The target is a cupin domain-containing protein from Actinomycetota: MSNLFSNDDFSGTIDIAPGVRTRVLTRGSLMFSLVEIDDGAESPIHHHPEVQMGLVLEGAFERRQGDEVKILREGDGFYVPPDVPHGGRAIGGRCRILDVFSPPRDRYAKESETA

The starting nanobody, numbered sequentially along its chain, is: DVQLVESGGGLVQAGGSLRLSCAASGFTFSNYLMYWGRQAPGKGREWVSGISGKEGRPAYASSVKGRFTISRDNAKNTLYLQMNNLKPEDTALYYCVKFNTADGGEVSYSGPVGYWGQGTQVTVSS

Predicted starting complex, target first:
Amino acid sequence: MSNLFSNDDFSGTIDIAPGVRTRVLTRGSLMFSLVEIDDGAESPIHHHPEVQMGLVLEGAFERRQGDEVKILREGDGFYVPPDVPHGGRAIGGRCRILDVFSPPRDRYAKESETA
Amino acid sequence: DVQLVESGGGLVQAGGSLRLSCAASGFTFSNYLMYWGRQAPGKGREWVSGISGKEGRPAYASSVKGRFTISRDNAKNTLYLQMNNLKPEDTALYYCVKFNTADGGEVSYSGPVGYWGQGTQVTVSS
């Protein structure tokens, strides 16, 4: 497996929630997740033990995390400590987000194998 | 009926310590993420620290990491926050929160995230 990779090396599409989908790629202790969110679609509030960092690649994303709410735009990002509740909503158009997990999320590893 | 009762607040000098407790009832305590939040006068609510039900994995806001320690005693249905090296900026109403679904669950983005206690006041004098 090459450690220089292209978009085609990401998994098939994994449906997360209505209007929310991702493609993932794992190397070592890190997982990339390329998230696409249809206009107005909502990522439900959830929590997980894997730490997460994200960066908005396109559009605007209203983010609820812990007790904070903020609108994140292209180039804005977030860090999620273990088990901090978080979710979001695409506003004013389609949103694309790069997420990074460490360790890789078991949920997405299993779902990418069946996609 | 979910009930969360915070205690242990008070007036303390800067550099001092306090230990907060949250007595929980009306749900299977060990199954739920619990966290502490706070609200300083004239400011919005701030997430402080949380701890998962299943693994007991703690997390901290950067402003308190290294000074505060969250813990839980599932046999006593009690959540704790040990606060050391307190600063005037830590002055706030501290409240205990139960996440609305058991570990591994989700809540609607637009819905209520958690059930809140009434809070206990912490005042740090300079």

All structures and outcomes here are model predictions, and experiments might show something different.

What happens when the binder takes E106A and Y109R, both in CDR3?

Result: The design scores far below the start and has no reliable pose. Binder E106 originally touches target P44 and H46 and forms a salt bridge with target R107. Binder Y109 lies against target E42, I45, E62, R64, G87, G88 and R89, hydrogen-bonding to E62 and, through backbone, to R64. An arginine there may be repelled by R64 and R89, though either change could be responsible.

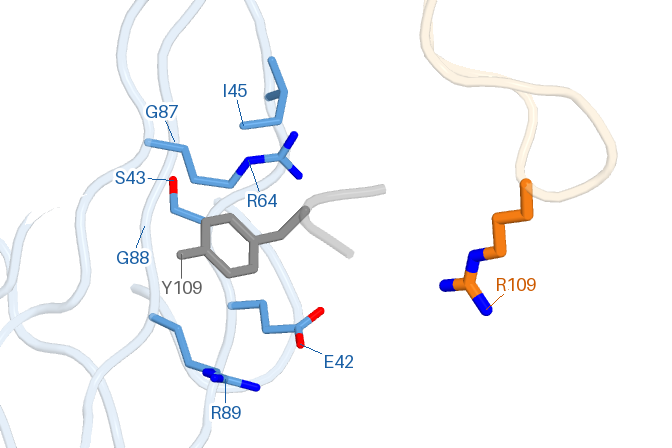
Y109R laid onto the earlier pose near target E42, I45, R64 and R89, with the old side chain gray, the new one orange and target residues blue. The close-ups each come from a single predicted structure, whose polar contacts are dashed; only those that persist from model to model count as bonds in the text.

What about E106P and Y109F at the same positions?

Result: The modelled interface deteriorates sharply, leaving the binder's placement uncertain. Phenylalanine keeps the ring but lacks the hydroxyl that can bond to target E62, while proline removes a charge and constrains the loop. Their effects cannot be separated.

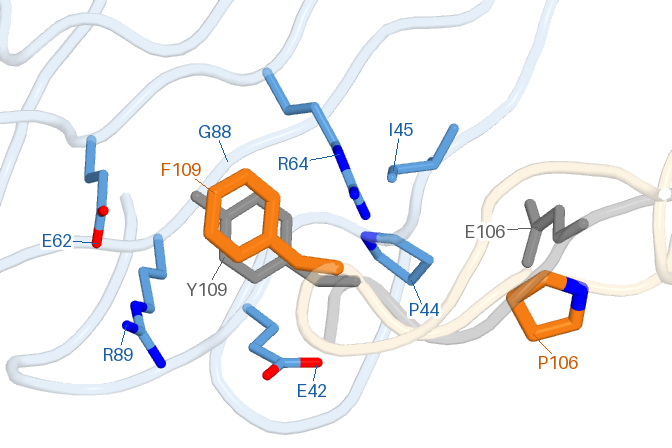
Y109F and E106P with target E42, P44, I45, E62 and R64.

How does the binder fare with Y35H, P58A and E106S?

Result: It scores far below the start, with no dependable pose. Binder Y35 only grazes target D67 and P85, and P58 has no lasting contact. Losing the salt bridge at 106 could matter, as could loosening CDR2 by removing its proline.

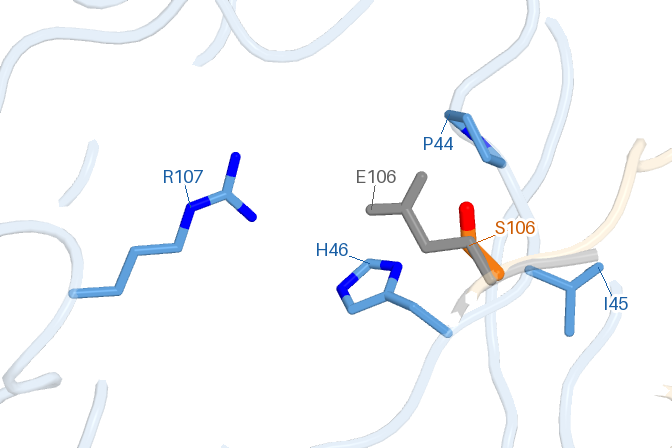
E106S with target P44, I45, H46 and R107.

Suppose E106S comes with R57T and T101A instead?

Result: The modelled interface improves, and this design becomes the template, the running best on which later changes are made. Binder T57 keeps the arginine's contact with target P82 but loses P49. S106 holds on to target H46 alone, and position 101 has no stable contact before or after. These contacts do not explain the gain, but the salt bridge to target R107 is evidently dispensable here.

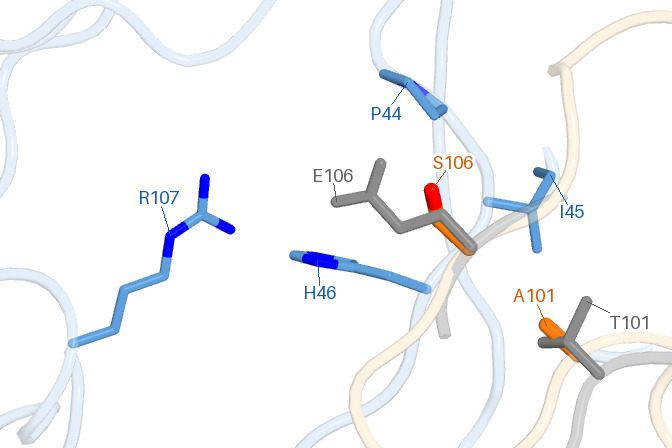
E106S and T101A with target P44, I45, H46 and R107.

What do L33S, F99V and D103N do to the template?

Result: The design falls far below it and cannot be placed reliably. In the template, binder L33 and F99 both rest against target H47 and P85, F99 also reaches I45, and D103 brushes H47. Smaller side chains at 33 and 99 plausibly leave this patch poorly covered.

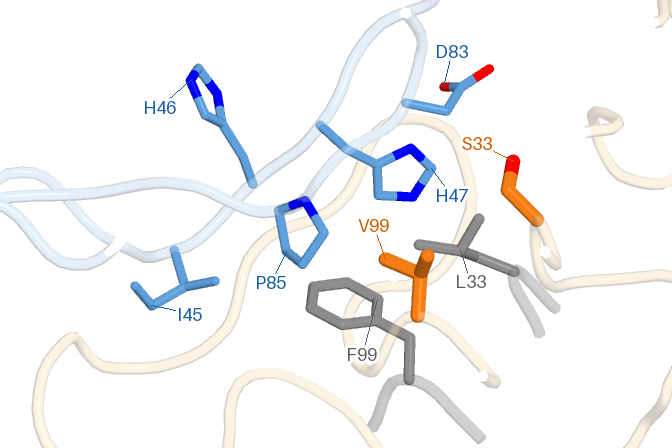
F99V and L33S with target I45, H46, H47, D83 and P85.

What follows from F99M, S106Q and S110R?

Result: The modelled interface deteriorates. Binder M99 keeps the phenylalanine's partners and adds target H46, while Q106 trades H46 for P44. Binder R110 turns light contact with target E42 and R64 into a salt bridge with E42, but sits near the like charge of R89. Elsewhere, binder V113 gains target P85, and V107 loses its packing against target I45. Repulsion or lost packing may outweigh the new bridge.

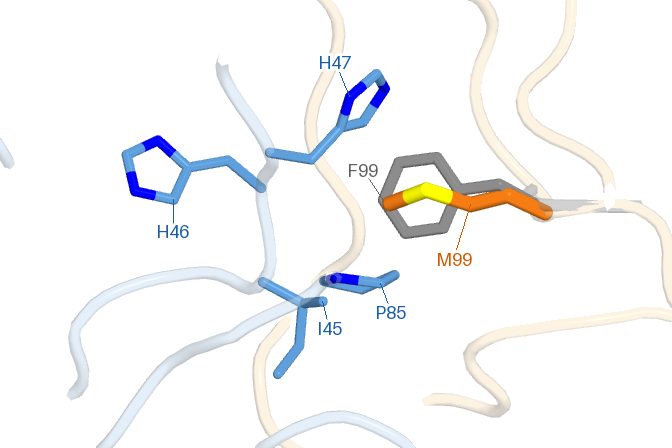
F99M with target I45, H46, H47 and P85.

How does L33Y perform alone?

Result: It scores below the template. The tyrosine retains target H47 and P85 and also reaches D83, hydrogen-bonding to its backbone. Binder W47, T57 and A59 gain contacts with target P85, D83 and V84, respectively. The added contacts leave the decline unexplained, a reminder that touching more of the target need not help.

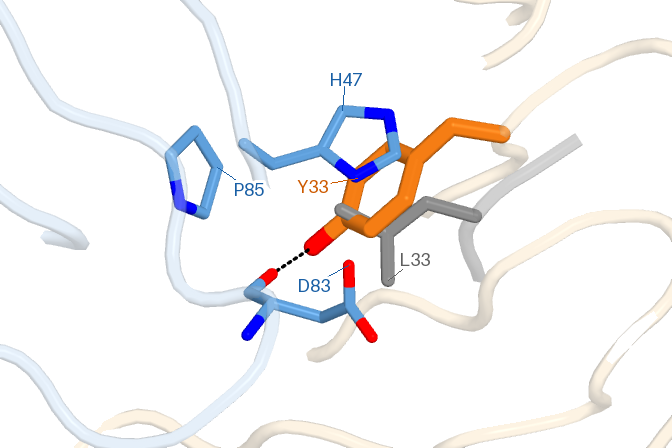
L33Y with target H47, D83 and P85.

And Y35H on its own?

Result: The design scores about level with the template, which is retained. The tyrosine's faint contacts with target D67 and P85 disappear, and the histidine finds no consistent partner. That ring seems to contribute little here.

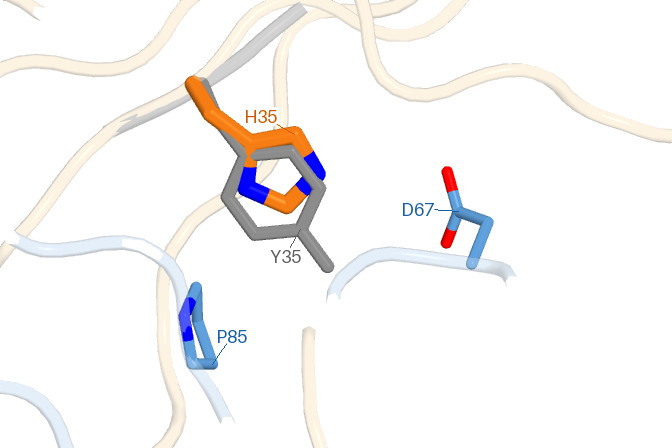
Y35H with target D67 and P85.

Where do L33I, S106P and S108G lead?

Result: The modelled interface deteriorates greatly, and no trustworthy pose emerges. In the template, binder L33 meets target H47 and P85, S106 meets H46, and S108 skims I45. Proline and glycine now flank binder V107 and might disturb its backbone hydrogen bond with target I45, but the altered branching at 33 could also matter.

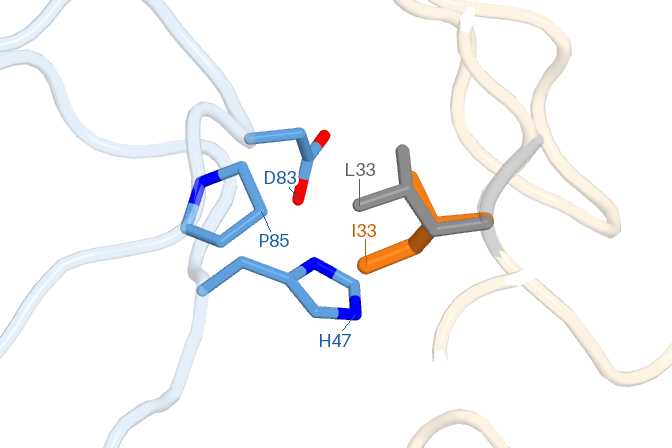
L33I laid onto the earlier pose, with target H47, D83 and P85.

What is the effect of F99L alone?

Result: The design scores far below the template, without a credible pose. Leucine is hydrophobic too, so covering target I45, H47 and P85 seems to require the reach or flat shape of phenylalanine. That fits round 6, where the longer methionine keeps those contacts.

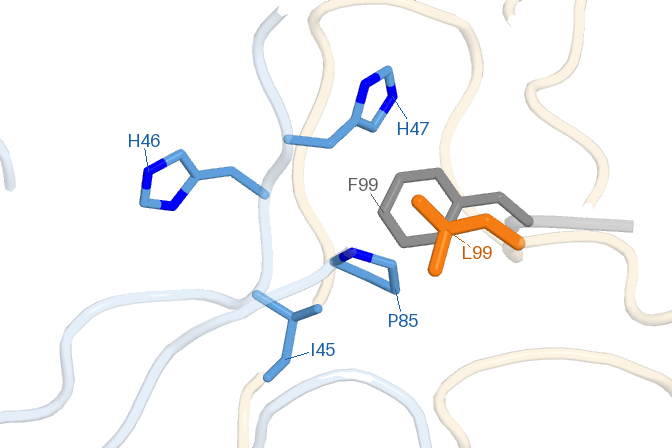
F99L with target I45, H46, H47 and P85.

What comes of E55G in CDR2 with G105Q in CDR3?

Result: This pair scores above the template and replaces it. Binder position 55 gives up its contact with target P49, and Q105 only brushes target H46, as the glycine did. The contacts offer no explanation, although both changes could alter loop flexibility.

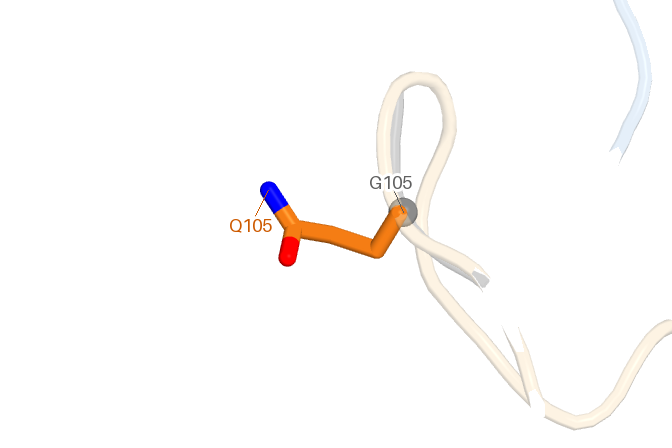
G105Q, with no target residue close enough to be drawn.

How does the template respond to G111T?

Result: The modelled interface deteriorates. Binder G111 lightly touches target R64, whereas the threonine has no regular partner. Binder W47 gains target D67, but the hydrogen bond from binder S110 to target E42 is lost. Glycine may permit a backbone shape that positions its neighbour.

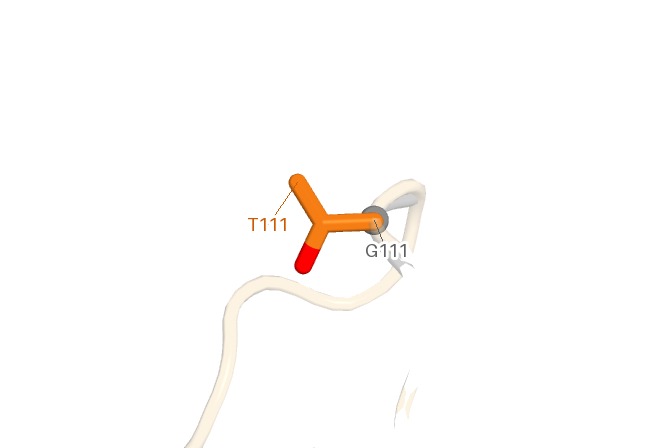
G111T, with no target residue close enough to be drawn.

What if the changes are F99G and V107I?

Result: The design lands far below the template, with its pose unresolved. Glycine removes the ring covering target I45, H47 and P85, a likely cause given F99L. The effect of enlarging binder V107, which lies against target I45, remains unknown.

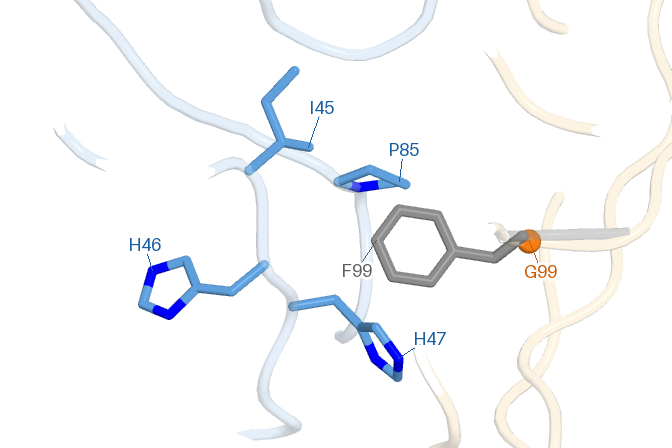
F99G laid onto the earlier pose, with target I45, H46, H47 and P85.

How about S106L together with S110E?

Result: There is a large deterioration in the modelled interface, and no pose is dependable. In this template, binder S106 touches target P44 and H46, and S110 hydrogen-bonds to target E42. Glutamate would set one negative charge against another, while leucine may crowd its site.

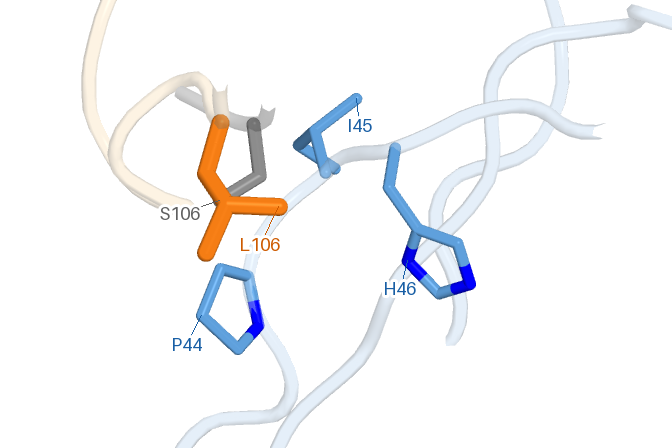
S106L with target P44, I45 and H46.

What do G55D, T57R and Q105G bring?

Result: Together they score below the template. Binder R57 exchanges the threonine's contact with target P82 for P49 and a salt bridge to D83. Position 55 still has no settled partner, and 105 still just grazes target H46. The new bridge does not carry this combination, which reverses parts of both earlier gains.

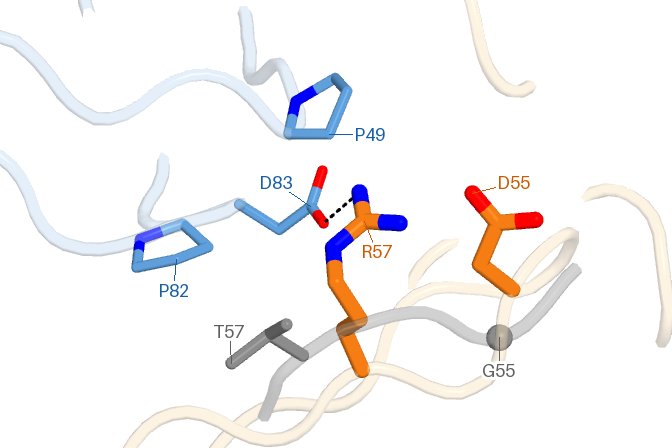
T57R and G55D with target P49, P82 and D83.

What does Y35H do now that the template carries G55 and Q105?

Result: The modelled interface improves, and the change is kept. Where the tyrosine only brushes target D67 and P85, the histidine now hydrogen-bonds to D67, and binder W47 also settles against D67. A shorter ring that can donate a hydrogen bond plausibly suits this carboxylate. The same change makes no difference in round 8, so its benefit appears to depend on the rest of the binder.

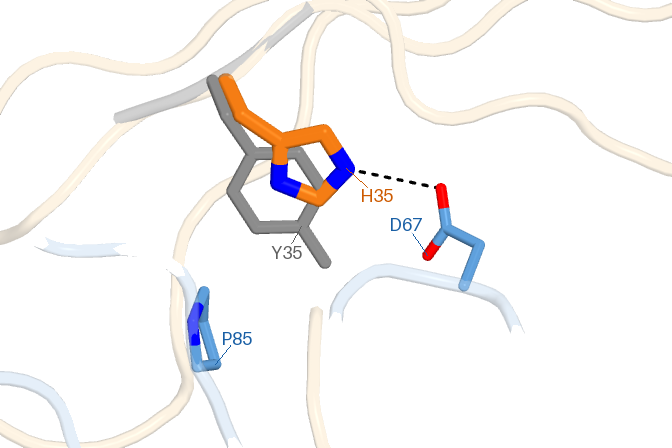
Y35H with target D67 and P85.

The best design carries Y35H, E55G, R57T, T101A, G105Q and E106S. It scores far above the start, and its predicted interface is moderately confident. Its sequence is: DVQLVESGGGLVQAGGSLRLSCAASGFTFSNYLMHWGRQAPGKGREWVSGISGKGGTPAYASSVKGRFTISRDNAKNTLYLQMNNLKPEDTALYYCVKFNAADGQSVSYSGPVGYWGQGTQVTVSS

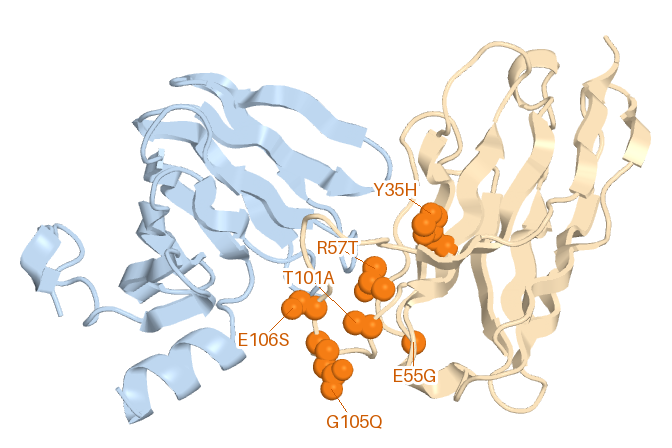
The whole final complex, with the target pale blue, the binder pale orange and side chains that differ from the start as orange spheres.

So what does this target want? The predictions favor phenylalanine at binder position 99 and leucine at 33, covering target H47 and P85, with F99 also reaching I45. They favor keeping binder V107 paired with the backbone of target I45, and Y109 hydrogen-bonded to target E62 and R64, although neither is changed alone. Serine at binder 110 suits target E42, apparently helped by glycine at 111, and serine suffices at 106. In the right background, histidine at binder 35 engages target D67, alongside W47.

The predictions argue against smaller side chains at 99, tyrosine at 33 and threonine at 111. More tentatively, since these come only in combinations, they disfavor replacing Y109, proline at 106 and either charge at 110.